Biochemist: Our target is a MIP18 family-like domain-containing protein from Lactobacillaceae, possibly just one domain of it, and the binder is a nanobody.

The target sequence is: MDQEKLVNDILTALGRVIDPELGIDILNLGLIYDVEVNEHTALVKMTLTTMGCPLSDILEANIKKEITQIEGIDDCQVKIVWYPVWTADKISEAGKRALGLVR

The starting nanobody is: QVQLVESGGGLVQAGGSLRLSCAASGNTSRIYEMAWFRRAPGKEREFVAAISIESGSTYYTDSVKGRFTISRDHAKNTVSLQMNSLRPEDTAVYYCAAKAVGVDNPGGFDYWGQGTRVTVSA

Here is the predicted structure of the unmutated complex.
């Protein structure tokens, strides 16, 4: 099993998970802090833009749905962390332009 | 862990073309965005173009739209910047940058190349 290929596939899958409030994917929003693969289990470490975000269950369900479709991945664990604190500076250049935050 | 090496810079007359390349090496599987920035003498570094690795979507600063094209080789973590219809104001050091999961760099790109110089003469 090729760990680098699985990591690539996980990132591709995360690029399909859209934040329903902002309309851009959670990778470009800067919410994904780390990705690990242990055998057939993916671990996604991520944050939210505000503590107590009501969308966390929806995002977690969508992440698990997309990642468990990957060949070689049977399970996905999502870990919500609050450090480092998310700020708008974590949004990618592509995300900033999609959101109209820069020229 | 990730190294970015730019190539393709040089001296060109206005109206001419150059193609810049950026090769990423090391642990590149976590890269999800690559971009070109530039710094003209005496000015701050500015965004030029970006590409989202997973979607292939591309973005450009207004002053280069229609003249510059960013692209990637889908089999390798290599991005290129095709620069056409060059103007003297495009003179700058051009930097490749990459953004990756698992690197805690507040507000910016995680990896930067050393830069390649582009000089556009009148």
């Amino acid at each position: 099993m090729d760990q680098e290929k699985l990591v690539n596939d996980i990132l591709t899958a995360l690029g399909r998970v859209i934040d329903p409030e902002l309309g851009i994917d959670i990778l470009n929003l800067g919410l994904i802090y780390d990705v690990e693969v242990n055998e057939h289990t993916a671990l996604v470490k991520m944050t939210l833009t505000t503590m107590g975000c009501p969308l966390s269950d929806i995002l977690e369900a969508n992440i698990k749905k997309e990642i468990t479709q990957i060949e070689g991945i049977d399970d996905c664990q999502v870990k919500i962390v609050w450090y480092p604190v998310w700020t708008a500076d974590k949004i990618s250049e592509a995300g900033k332009r999609a959101l109209g935050l820069v020229r | 862990q990730v190294q970015l090496v730019e190539s393709g810079g040089g001296l060109v007359q206005a109206g001419g073309s150059l193609r810049l390349s950026c090769a990423a090496s090391g642990n590149t599987s976590r890269i999800y965005e690559m971009a070109w920035f530039r710094r003209a003498p005496g000015k701050e570094r500015e965004f030029v173009a970006a590409i989202s690795i997973e979607s292939g979507s591309t973005y450009y600063t207004d002053s280069v739209k229609g003249r510059f094209t960013i692209s990637r080789d889908h089999a390798k973590n290599t991005v290129s910047l095709q620069m056409n219809s060059l103007r003297p104001e495009d003179t700058a050091v051009y930097y490749c940058a990459a953004k990756a999961v698992g690197v805690d760099n507040p507000g910016g790109f995680d990896y930067w190349g050393q830069g390649t110089r582009v000089t556009v003469s009148a």

What does the site look like?

Structural biologist: It spans helices, strand residues and loops. The target offers hydrophobic side chains at V7, L11 and L27, a strand running from Y33 to V35, and a charged, partly helical stretch from D89 to A98. Numbering is sequential along each chain, with no antibody scheme. All structures and binding effects here are computed estimates that experiments would have to confirm.

Biochemist: How does the first round go, with S52→H/D104→V in CDR2 and CDR3?

Structural biologist: The pair is predicted to diminish binding sharply. Binder S52 only grazes target N28, as binder D104 does target P84. The variant cannot be placed reliably on the target. Histidine may be too bulky for the serine's space, but the two swaps' effects cannot be separated. The start remains the incumbent, our best design so far.

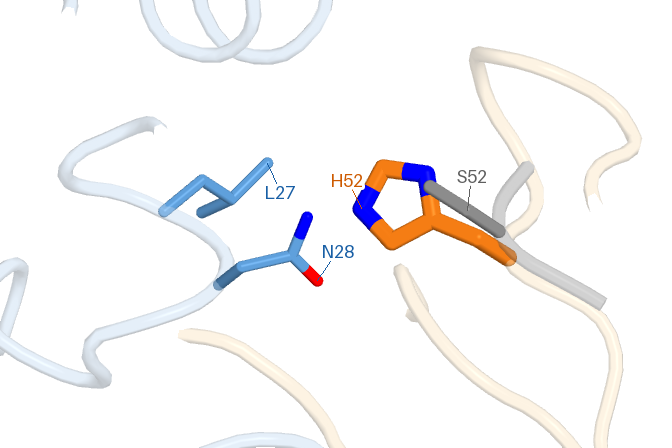
S52→H is shown with the old side chain in gray, the new one in orange, and target L27 and N28 in blue. Only one of the repeated predictions is pictured each time, with dashes for its possible hydrogen bonds; a bond that most other predictions lack is treated as absent in the text.

Biochemist: What about F109→W in CDR3?

Structural biologist: Predicted affinity is about the same, so F109 stays. The phenylalanine rests against target E93, whereas tryptophan only brushes it. The larger ring appears to add nothing useful.

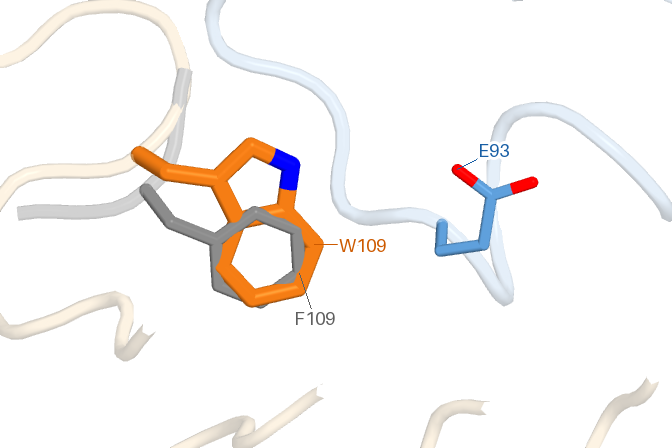
F109→W is shown beside target E93.

Biochemist: And D104→A, in the same loop?

Structural biologist: That is computed to be neutral, and the incumbent stands. Aspartate's faint touch on target P84 goes, and alanine makes no lasting contact, which suggests that the negative charge here contributes little.

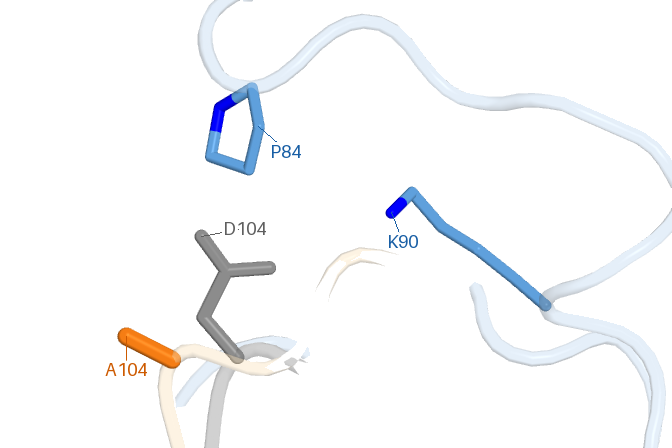
D104→A appears with target P84 and K90.

Biochemist: What does R30→F do in CDR1?

Structural biologist: Predicted affinity is lower, so R30 stays. The arginine forms a salt bridge with target D34 and a hydrogen bond to the backbone of target V35. The variant has no trustworthy pose, but a phenyl ring can supply neither interaction, which probably explains the loss.

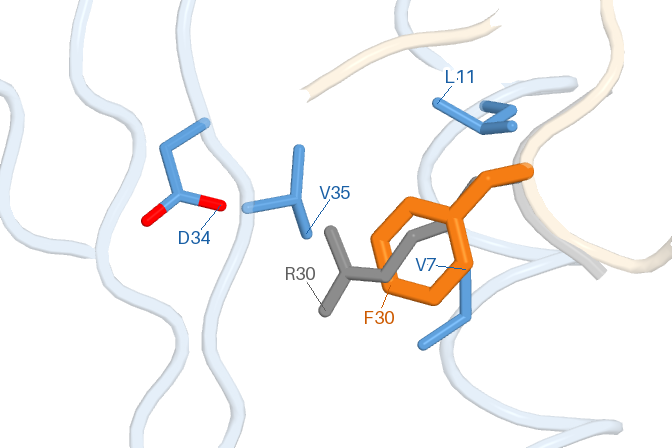
R30→F is drawn among target V7, L11, D34 and V35.

Biochemist: And its neighbor, S29→N?

Structural biologist: The swap is computed to be unfavorable and is dropped. Serine sits against target E4 and V7 on a helix. The longer amide may fit less well there, though the variant's placement is too uncertain to tell.

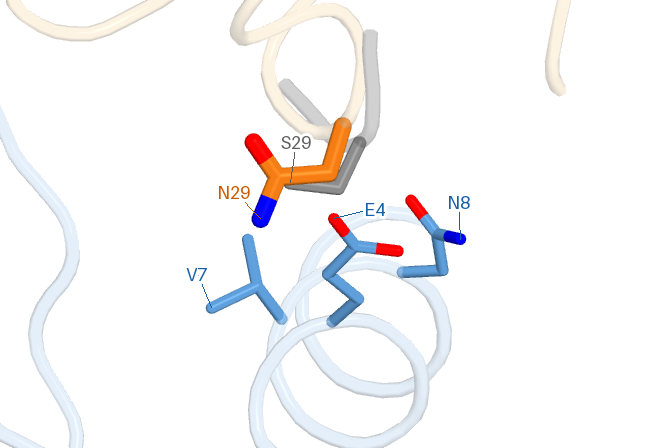
S29→N is shown near target E4, V7 and N8.

Biochemist: How does K99→R in CDR3 fare?

Structural biologist: It is predicted to boost binding and becomes the incumbent. Lysine simply lies against target S92. Arginine keeps that contact and adds a hydrogen bond to the backbone of target I91 and a salt bridge with target E93. Its broad guanidinium group can engage several partners at once. That apparently outweighs the nearby positive charge of target K96 and a lost contact between binder V101 and target D34.

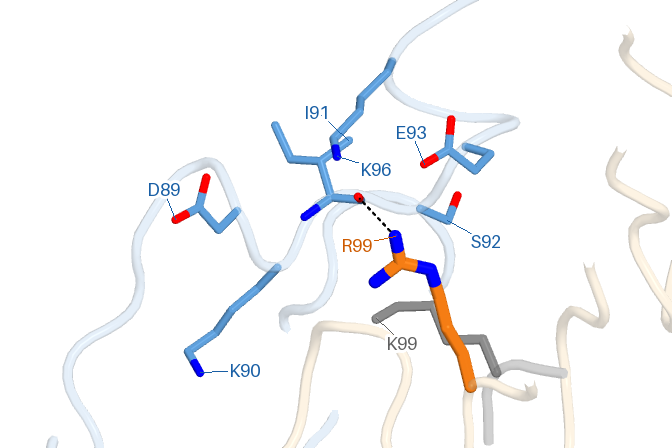
K99→R appears alongside target D89 through E93, and K96.

Biochemist: With that carried forward, what about P106→G in CDR3?

Structural biologist: Predicted affinity hardly moves, and the swap is not kept. Proline contacts target Y33, and its backbone hydrogen-bonds to target K90. Glycine merely skims K90, while binder V101 regains target D34, so losses and gains may cancel.

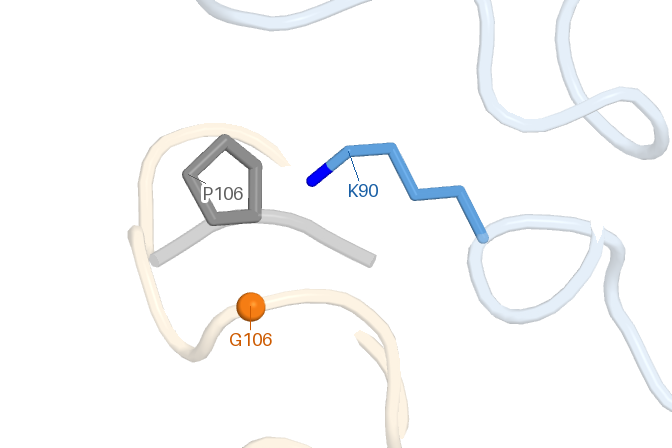
P106→G is shown near target K90, with the old binder laid onto the new pose.

Biochemist: What happens with P106→S/F109→I?

Structural biologist: Together they are computed to be favorable, and both join the incumbent. Serine gives up proline's contacts for a light touch on target K90, and isoleucine meets target E93 less closely than phenylalanine does. Elsewhere, binder framework residue F37 now reaches E93, binder A50 leaves it, and the backbone of binder N105 hydrogen-bonds to K90. The benefit may come from the loop resettling, but neither swap can take the credit alone.

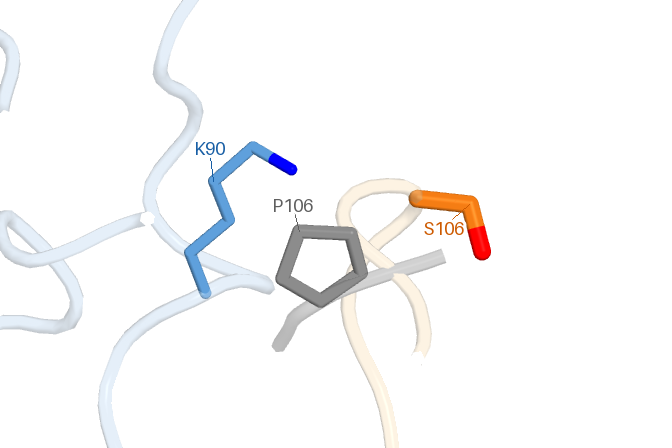
P106→S is shown by target K90, with the old binder superimposed on the new pose.

Biochemist: And R30→H/V101→I, across CDR1 and CDR3?

Structural biologist: Predicted affinity is far lower, so neither is kept. In the incumbent, R30 holds target D34 and V35, while V101 nestles among target L11, I32, D34 and V35. No dependable pose emerges for the variant. Histidine, shorter and mostly uncharged, probably cannot preserve the salt bridge, and isoleucine might crowd the valine's niche. Either or both could be responsible.

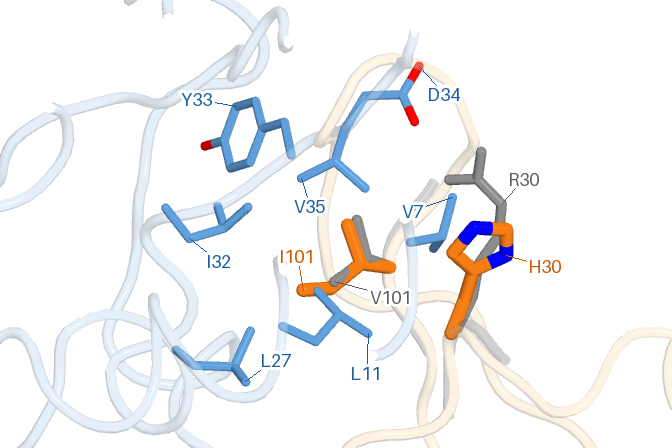
R30→H/V101→I is laid onto the earlier design's pose, among target V7, L11, L27 and I32 through V35.

Biochemist: What comes of S29→N/Y59→I, in CDR1 and CDR2?

Structural biologist: This round is predicted to diminish binding, leaving the incumbent in place. Asparagine touches target E4 just as serine does. Isoleucine keeps tyrosine's contacts with target A94 and R97 and adds E93, so the contacts do not explain the drop. The earlier result for S29→N makes it a suspect without clearing Y59→I.

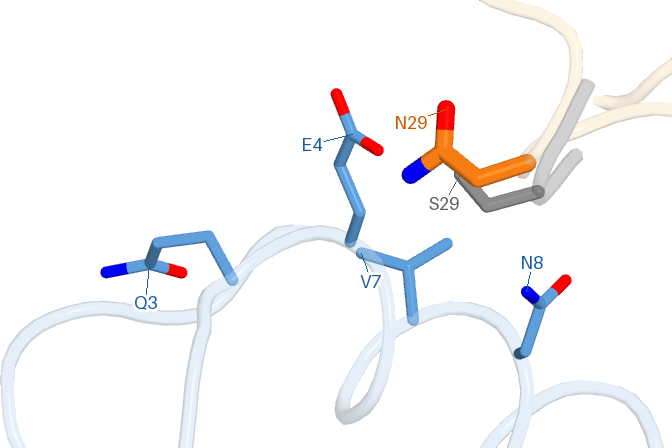
S29→N is drawn with target Q3, E4, V7 and N8.

Biochemist: How about S55→A in CDR2?

Structural biologist: Predicted affinity is higher, and A55 is carried forward. Neither serine nor alanine stays in contact with the target, so there is no direct explanation. An effect on the loop's own shape is possible.

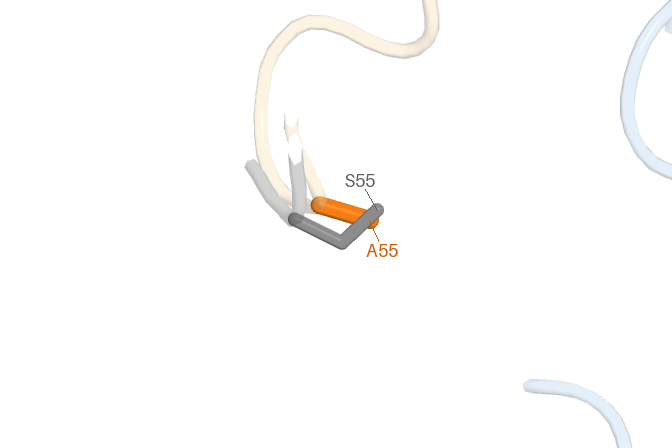
S55→A is shown with no target residue close enough to draw.

Biochemist: What does Y59→F do?

Structural biologist: It is computed to be unfavorable, so tyrosine stays. Both rings lie against target A94 and R97, and phenylalanine also reaches A98, while binder N105 gains contacts with target Y33 and P84. Nothing in these contacts accounts for the cost of removing the hydroxyl.

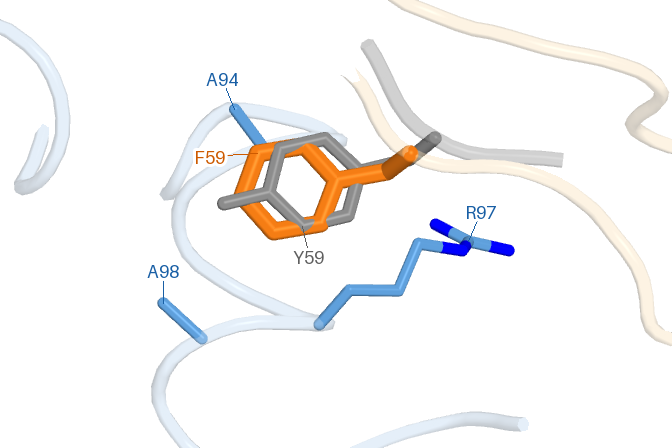
Y59→F appears against target A94, R97 and A98.

Biochemist: And N27→Q/E54→F, in CDR1 and CDR2?

Structural biologist: The combination is predicted to boost binding and becomes the incumbent. Binder position 27 only grazes target E4 with either amide. Binder E54 lies against target L11 and T12 and hydrogen-bonds to T12. Phenylalanine loses that bond but keeps the packing and extends it to target L27. Covering two leucines with a nonpolar ring instead of a carboxylate is a plausible gain, although this round does not isolate it.

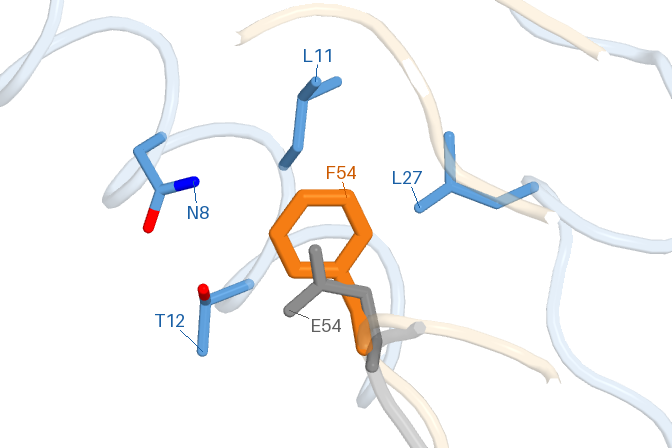
E54→F is shown with target N8, L11, T12 and L27.

Biochemist: What if that position changes again, with F54→R?

Structural biologist: Predicted binding is essentially unchanged, and F54 stays. Arginine covers the same target L11, T12 and L27 and adds hydrogen bonds to T12 and N8, including the N8 backbone. Binder S29 also gains target V7 and N8. Arginine's long stem may stand in for the ring, with the new bonds perhaps just repaying the cost of drawing a charge away from water.

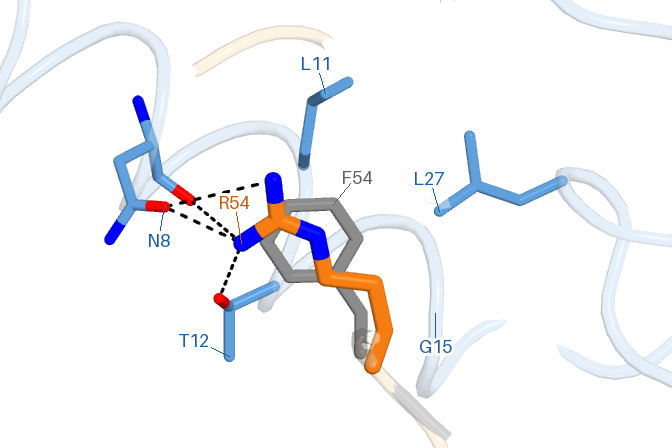
F54→R is drawn among target N8, L11, T12, G15 and L27.

Biochemist: How does I109→Y in CDR3 turn out?

Structural biologist: It is computed to be strongly unfavorable, and I109 is retained. Tyrosine presses on target E93 where isoleucine only brushes it, but E93 loses both its contact with binder F37 and its salt bridge with binder R99. Tyrosine seems to displace more valuable partners. Size alone is a doubtful explanation, since phenylalanine and tryptophan perform alike in the starting background.

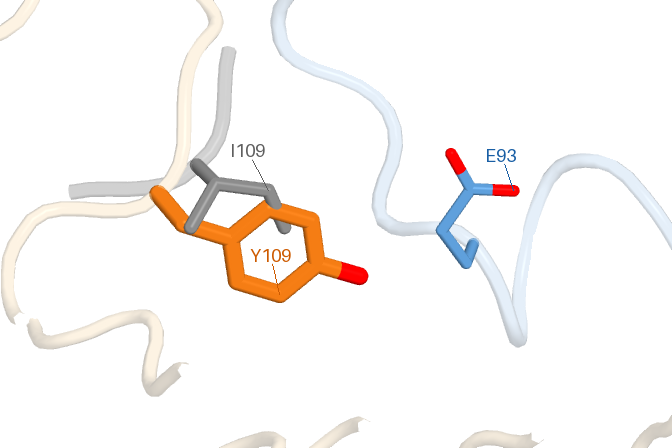
I109→Y appears beside target E93.

Biochemist: And Y59→F on the present incumbent?

Structural biologist: Here predicted affinity is about level, and Y59 stays. Both rings contact target A94, R97 and A98. Given the earlier loss with this swap, the hydroxyl's value seems to depend on the rest of the binder.

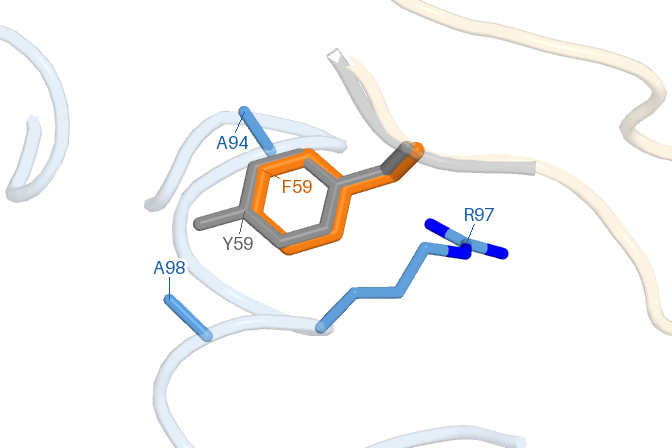
Y59→F is shown next to target A94, R97 and A98.

Biochemist: Which design ranks highest overall?

Structural biologist: The one carrying N27→Q/E54→F/S55→A/K99→R/P106→S/F109→I. Its predicted affinity is far higher than the start's, and its interface is modelled with confidence.

Its sequence is: QVQLVESGGGLVQAGGSLRLSCAASGQTSRIYEMAWFRRAPGKEREFVAAISIFAGSTYYTDSVKGRFTISRDHAKNTVSLQMNSLRPEDTAVYYCAARAVGVDNSGGIDYWGQGTRVTVSA

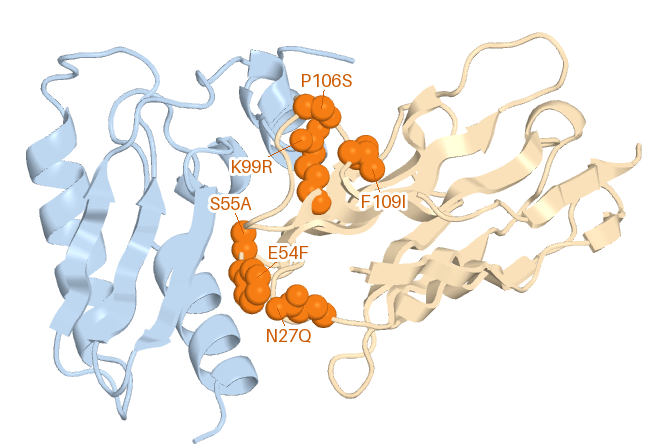
The whole final complex shows the target in pale blue and the binder in pale orange, with side chains that differ from the start as orange spheres.

Biochemist: So what does this target want from a binder?

Structural biologist: The predictions favor two binder arginines that each pair with an acid and hydrogen-bond to backbone: R30 at target D34 and V35, and R99 at target E93 and the backbone of D89 and I91. Binder E33, F37 and F47 also surround target E93, while binder V101 and the backbone of G102 meet the target's strand.

At binder position 54, they favor a side chain able to cover target L11 and L27, with phenylalanine and arginine comparable. Binder position 59 is safest as tyrosine, lying along target A94, R97 and A98. Small residues suit the binder at S29 and A55, and S106 with I109 is favored as a pair.

They argue against phenylalanine at binder position 30, asparagine at 29, and the pairs S52→H/D104→V and R30→H/V101→I. They also disfavor tyrosine at 109, where a closer contact with target E93 comes with the loss of that residue's salt bridge to binder R99.